Mutating a nanobody against a Paenibacillus phage tail terminator family protein

Target, a phage tail terminator family protein from Paenibacillus (possibly one domain of it): MVVINDVKDSVVSTIATTFPTIEVYDERMEQGFNEPCFFVLMFPVAHTKQRDRRYIRSHSFDIHYFNNDNYTACHDMAEQLYSLMDLITMDGKLIRGEAMTHEIVDGVLHFNVRYDFHVLRERAPGDKMQNLYQEGRLK

Starting nanobody, numbered sequentially along the chain: QVQLQESGGGLVQPGGSLRLSCAASGSISRFDGMGWYRQPPGKQREWVATITNNGFINYADSVKGRFAISRDNAKNTVYLQMNDLKPEDTAVYYCNARRRSRSSWGQGTQVTVSS

Co-folded model of the target and the binder:
Amino acid sequence: MVVINDVKDSVVSTIATTFPTIEVYDERMEQGFNEPCFFVLMFPVAHTKQRDRRYIRSHSFDIHYFNNDNYTACHDMAEQLYSLMDLITMDGKLIRGEAMTHEIVDGVLHFNVRYDFHVLRERAPGDKMQNLYQEGRLK
Amino acid sequence: QVQLQESGGGLVQPGGSLRLSCAASGSISRFDGMGWYRQPPGKQREWVATITNNGFINYADSVKGRFAISRDNAKNTVYLQMNDLKPEDTAVYYCNARRRSRSSWGQGTQVTVSS
């Protein structure tokens, strides 16, 4: 079973493995940091019901890249991230990035990517009889 | 606790070539990536090249165009082809495998470029 932190750890590990000379931080670094660097921010996980017992769990990330307000470096990094984050490894398996976009704001690259997982939920006790219970009670 | 063993180092003249190998004791497909680092005499260890599990490749500027990293998952081996070697490439070369926050390191193989 894939847990939320496994996806985040895989995103961080992919970036750190690919760019070993660039520090990767989470949001808790409030004191001076050396540039260039990455900050990997995760949005709240979304859990969207498809049909029957199938769900999609969506894990969205905002990857910040700081390089001394260097717009050329940010554009170059965005192109690398589009290629890199398209397909990453989680525990030996490949997962595909979706909805990739970027924006450069005040010399900082913001790169967005989402990783979705299809989840098949086991049939809950009484699922095949649930609508009979409630609807049959003269609602 | 995968073990990594480098081989293929040696003495070579400037302009020559060497091919380093890194054999892993287990499946390399479970790592997020593998790579090569080097420690020149009297200096800190520095990154040389990375290949990710999905095949993304990145090089340090100092070796770009001269070195080529590759891997063979069936043999659990990563290679570094080093061409047009220069005296400044003289170092102990280390294999590295990374999974999340953990790294495994080999013992190193000496490469000496001298005329």
């Amino acid at each position: 079973m894939v847990v939320i932190n496994d996806v985040k750890d895989s995103v961080v590990s992919t970036i750190a493995t690919t760019f070993p000379t660039i520090e990767v931080y989470d949001e808790r670094m409030e004191q001076g940091f050396n540039e260039p660097c990455f900050f990997v921010l995760m949005f709240p996980v979304a859990h969207t019901k498809q049909r029957d017992r199938r769900y999609i769990r969506s894990h969205s990330f905002d990857i910040h890249y700081f390089n001394n307000d260097n717009y050329t470096a940010c554009h170059d990094m965005a192109e690398q991230l589009y290629s890199l984050m398209d397909l990453i490894t989680m525990d030996g398996k490949l997962i595909r990035g979706e909805a990739m976009t970027h924006e450069i704001v005040d010399g900082v690259l913001h790169f967005n990517v989402r990783y979705d997982f299809h989840v098949l939920r086991e049939r809950a006790p009484g699922d095949k009889m649930q609508n009979l219970y409630q609807e049959g009670r003269l609602k | 606790q995968v073990q990594l063993q480098e081989s293929g180092g040696g003495l070579v003249q400037p302009g020559g070539s060497l091919r380093l190998s890194c054999a892993a004791s287990g499946s390399i497909s479970r790592f997020d990536g593998m790579g090569w680092y080097r420690q020149p005499p009297g200096k800190q260890r520095e990154w040389v090249a990375t290949i990710t599990n999905n095949g993304f490749i990145n090089y340090a500027d100092s070796v770009k165009g001269r070195f080529a990293i590759s891997r063979d998952n069936a043999k659990n081996t990563v290679y570094l082809q080093m061409n047009d070697l220069k005296p400044e490439d003289t170092a102990v070369y280390y294999c590295n495998a990374r999974r999340r926050s953990r790294s495994s390191w080999g013992q190193g193989t000496q490469v000496t470029v001298s005329s």

All structures and binding outcomes here were computed, not measured.

Round 1. N58S was predicted to weaken binding. N58, in the binder's CDR2, had hydrogen-bonded to the backbone of target T18, and the serine variant could not be placed reliably. Serine may be too short to reach that backbone. The starting design remained the running best.

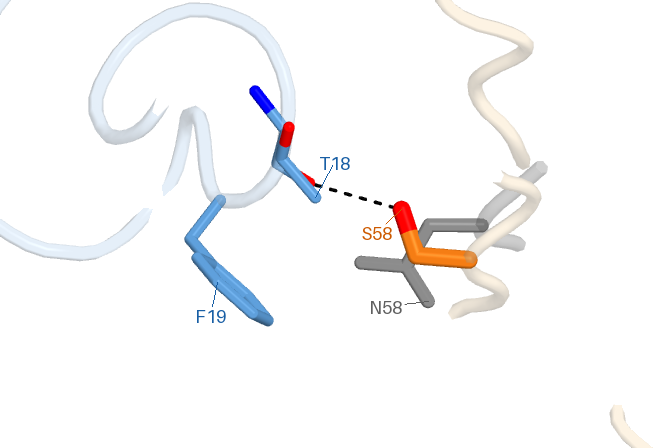
N58S near target T18 and F19, with the old side chain gray, the new one orange and target residues blue. Only one of the repeated predictions is pictured each time, with dashes for its possible hydrogen bonds; the text follows the consensus of the predictions, so the two can differ.

Round 2. R98N+R99N left predicted binding about the same and was not kept. In CDR3, R98 had rested against target T17, and R99 had formed a salt bridge with target D91. The asparagines only grazed target T17 and S13, respectively, suggesting that neither original contact was essential.

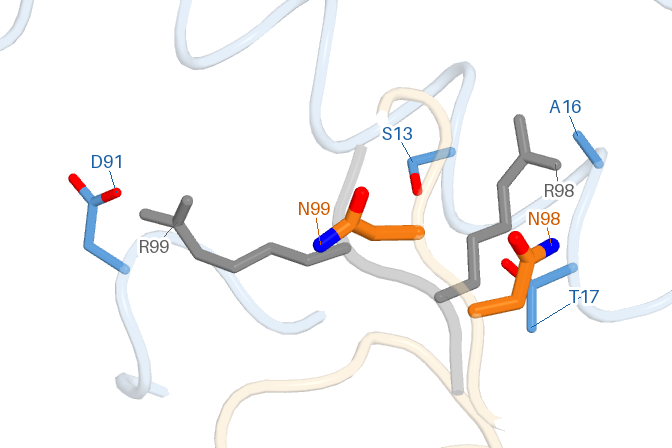
R98N+R99N with target S13, A16, T17 and D91.

Round 3. F56G was predicted to destabilize the complex greatly and was dropped. This CDR2 phenylalanine had lain against target helix residues T18, S83 and L84. With glycine, no dependable binding mode emerged, probably because the ring's nonpolar packing was lost and the loop became more flexible.

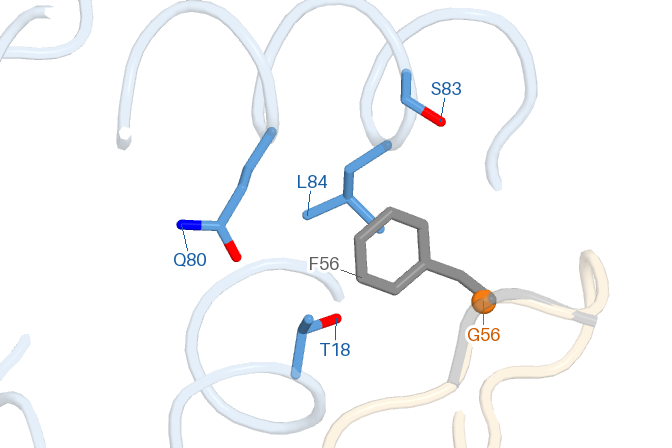
F56G laid onto the earlier design's pose, with target T18, Q80, S83 and L84.

Round 4. With R98Y+R100Y, predicted binding was much weaker, and the running best stood. Binder R98 had touched target T17, while R100 had formed salt bridges with target D6, D9 and D91. The variant's placement was uncertain. Lost charge or poorly accommodated rings in CDR3 could have been responsible.

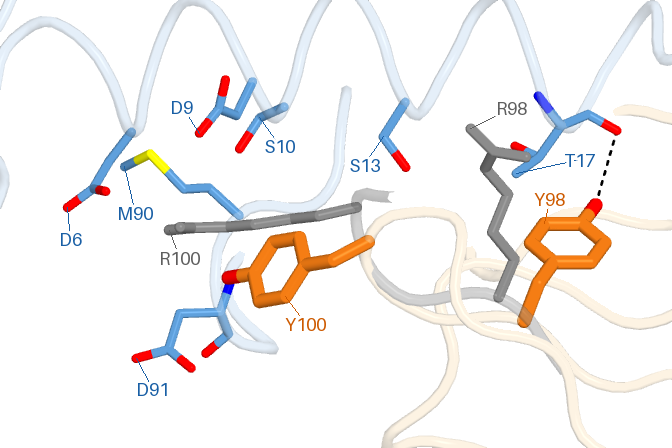
R98Y+R100Y with target residues including D6, D9, S13, T17 and D91.

Round 5. F56M+R99A was predicted to weaken binding sharply and was discarded. It removed the binder's ring from target T18, S83 and L84, along with R99's salt bridge to target D91, and gave no convincing complex. Since round 2 had tolerated losing R99, flexible methionine in place of a flat ring was the likelier cause.

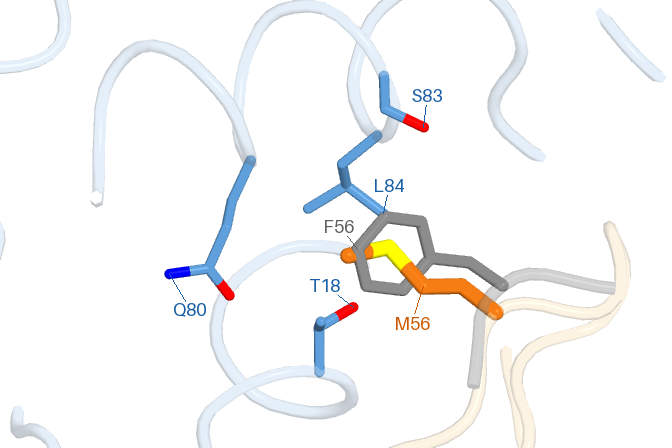
F56M with target T18, Q80, S83 and L84.

Round 6. R100G made little difference to predicted binding and was not carried forward. The salt bridges to target D6, D9 and D91 vanished, but glycine kept the main-chain hydrogen bond to target S13. Binder N54 also gained a hydrogen bond to the backbone of target L84 and packing against target L87. Either these gains compensated or the salt bridges were worth little, so bulk seemed a better explanation than lost charge for round 4.

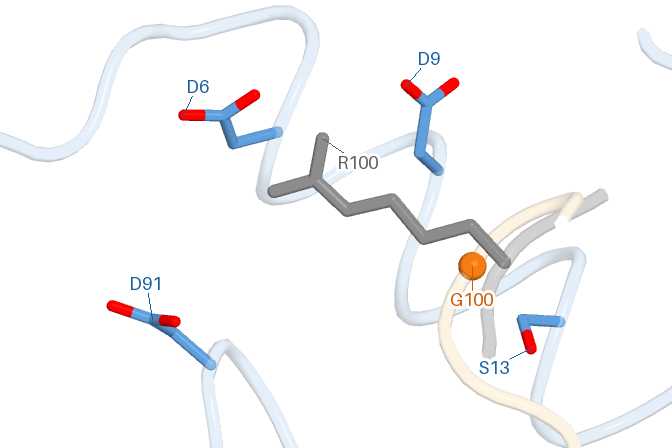
R100G with target D6, D9, S13 and D91.

Round 7. R30I was predicted to strengthen binding greatly and became the running best. In CDR1, arginine had only brushed target G92, and isoleucine lightly touched target T89 and G92. New packing appeared elsewhere: binder D32, T50 and N54 settled against target S13, T18 and L87, respectively. A compact nonpolar side chain may have let the whole nanobody sit closer.

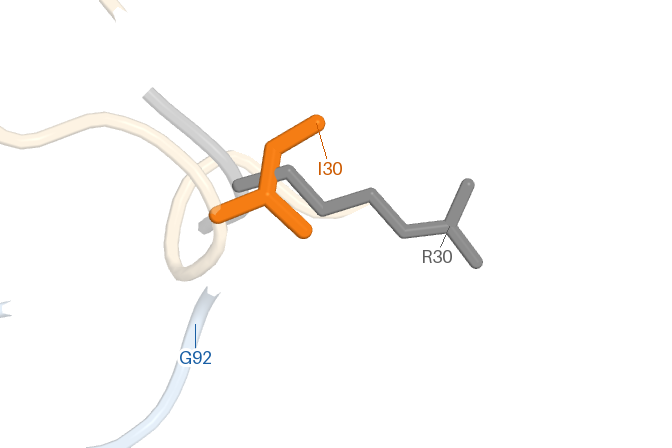
R30I beside target G92.

Round 8. Predicted binding was far weaker with N54D, which was rejected. In CDR2, N54 had nestled against target L87 and hydrogen-bonded to its backbone; the variant had no trustworthy pose. Aspartate has a similar shape, but its charged side chain cannot donate a hydrogen bond, which would make it a poor partner for backbone carbonyls.

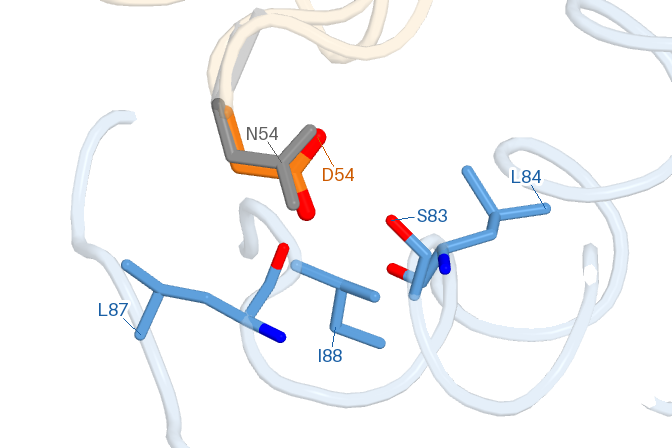
N54D laid onto the earlier design's pose, with target S83, L84, L87 and I88.

Round 9. I30N was predicted to destabilize the complex substantially, so isoleucine stayed. Asparagine lost the light touch on target T89 and G92, and the packing gained by binder D32, T50 and N54 in round 7 disappeared. The earlier benefit therefore seemed to depend on isoleucine's shape or nonpolar character, beyond simply removing arginine.

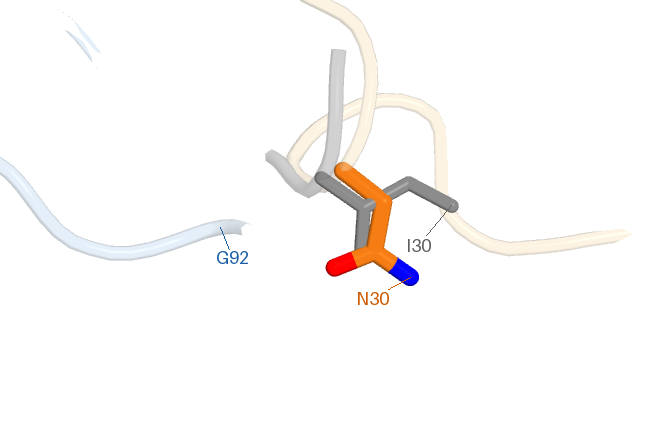
I30N beside target G92.

Round 10. F56Y+N58E gave much weaker predicted binding and was set aside. Binder F56 had fitted against target T18, Q80, S83 and L84, while binder N58 had bonded to the backbone of target T18. No reliable arrangement was found. The added hydroxyl may have crowded the ring's site, or glutamate may have failed to replace the amide's hydrogen bond.

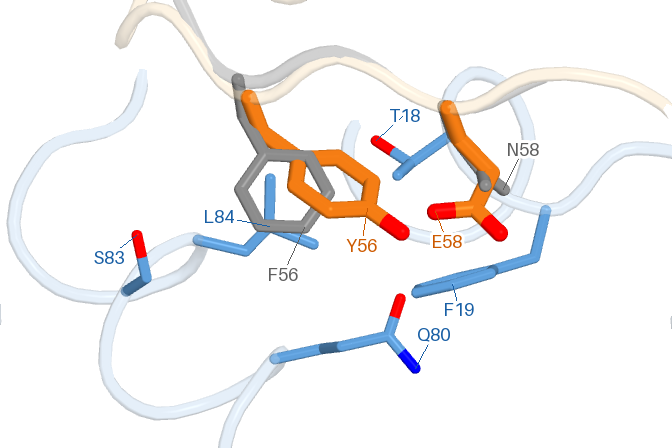
F56Y+N58E laid onto the earlier design's pose, with target T18, F19, Q80, S83 and L84.

Round 11. T50Q+F56Y was predicted to weaken binding severely, leaving the running best unchanged. In CDR2, T50 had sat against target T17 and T18, hydrogen-bonding to the former's backbone. The variant could not be positioned with confidence. Glutamine may have been too long, although tyrosine at binder position 56 was again a suspect.

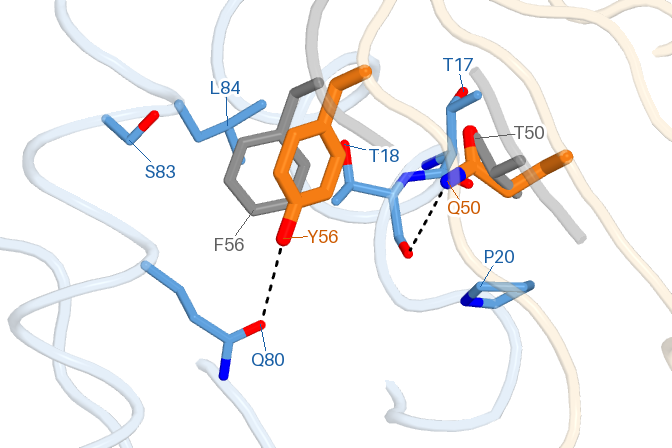
T50Q+F56Y with target T17, T18, P20, Q80, S83 and L84.

Round 12. For T50Q+N54T, predicted binding was far weaker, and neither mutation was kept. Binder T50 and N54 had bonded to the target backbone at T17 and L87, and the new contacts could not be established. Such bonds need precise reach, so lengthening one side chain or shortening the other could have broken them.

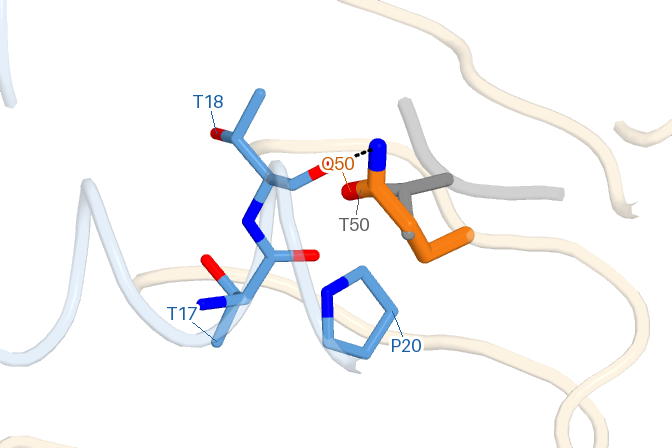
T50Q with target T17, T18 and P20.

Round 13. I57T+R99E was predicted to stabilize the complex and joined R30I in the running best. CDR2 position 57 made no lasting target contact before or after. Binder position 99 exchanged its salt bridge with target D91 for a glancing contact with target S13. Meanwhile, binder N53 gained packing against target L94, and binder N54 a hydrogen bond to the backbone of target L84. CDR2 may have seated better, but the contacts did not reveal which mutation helped.

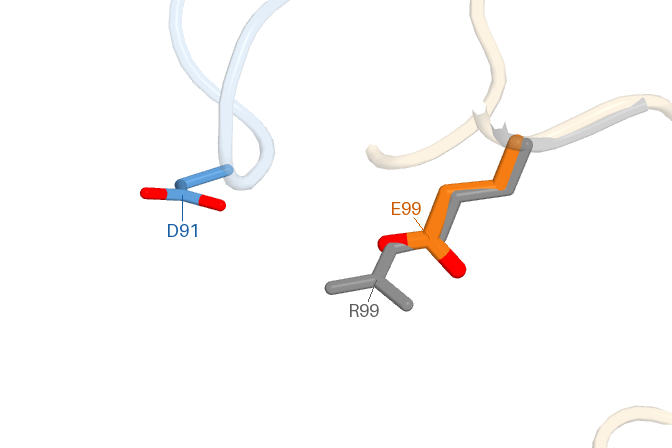
R99E beside target D91.

Round 14. F56S+R98W was predicted to destabilize the complex severely and was not retained. Binder F56 had covered target T18, Q80, S83 and L84, while binder R98 by now hydrogen-bonded to target S13 besides touching target T17. The variant's orientation was unresolved. Serine probably left a gap, and tryptophan may have crowded the helix.

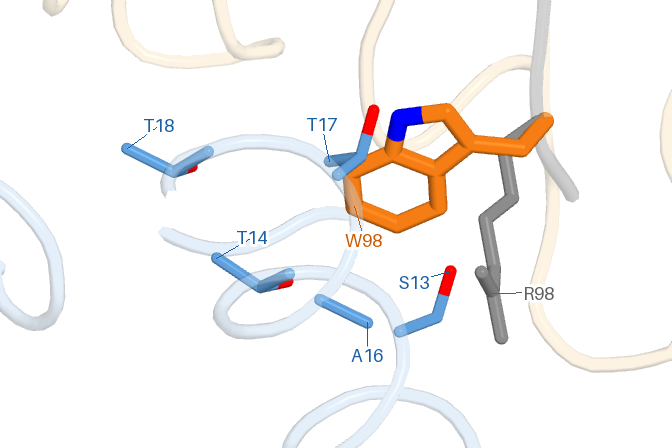
R98W laid onto the earlier design's pose, with target S13, T14, A16, T17 and T18.

Round 15. N54R+R98Y made predicted binding much weaker and was dropped. Binder N54 had bonded to the backbone of target L84 and L87, and binder R98 had contacted target S13 and T17. No credible complex emerged. Either arginine's length at 54 or the ring at 98 could have spoiled the fit.

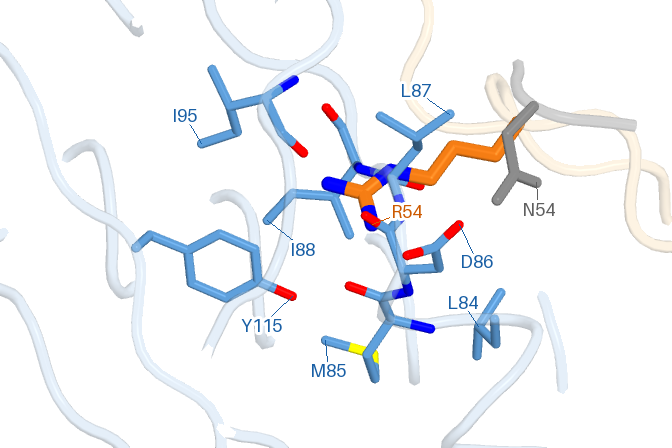
N54R laid onto the earlier design's pose, with target residues including L84, D86, L87 and I88.

The best design overall carried R30I+I57T+R99E, with a confidently modelled interface and far stronger predicted binding than the start: QVQLQESGGGLVQPGGSLRLSCAASGSISIFDGMGWYRQPPGKQREWVATITNNGFTNYADSVKGRFAISRDNAKNTVYLQMNDLKPEDTAVYYCNARERSRSSWGQGTQVTVSS

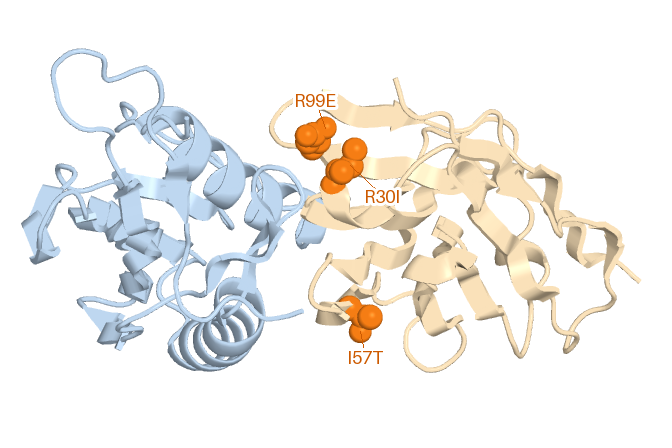
The whole final complex, with the target pale blue, the binder pale orange and the mutated side chains as orange spheres.

Against this target, the predictions favored a binder anchored through CDR2. They preferred phenylalanine at 56, against target T18, Q80, S83 and L84, and small neutral side chains able to hydrogen-bond to the target backbone: binder N54, N58 and, less certainly because it was never mutated alone, T50. In CDR1, isoleucine at 30 was much preferred to arginine or asparagine. Binder D32, W47, T52 and N53 also made contacts but went untested.

The CDR3 salt bridges appeared dispensable, and binder T57 and E99 were favored as a pair. The predictions argued against aspartate at binder position 54, glycine at 56 and serine at 58. Other replacements at 50, 54, 56 and 58, and aromatic rings at 98 or 100, also looked best avoided, though that evidence came only from paired mutations.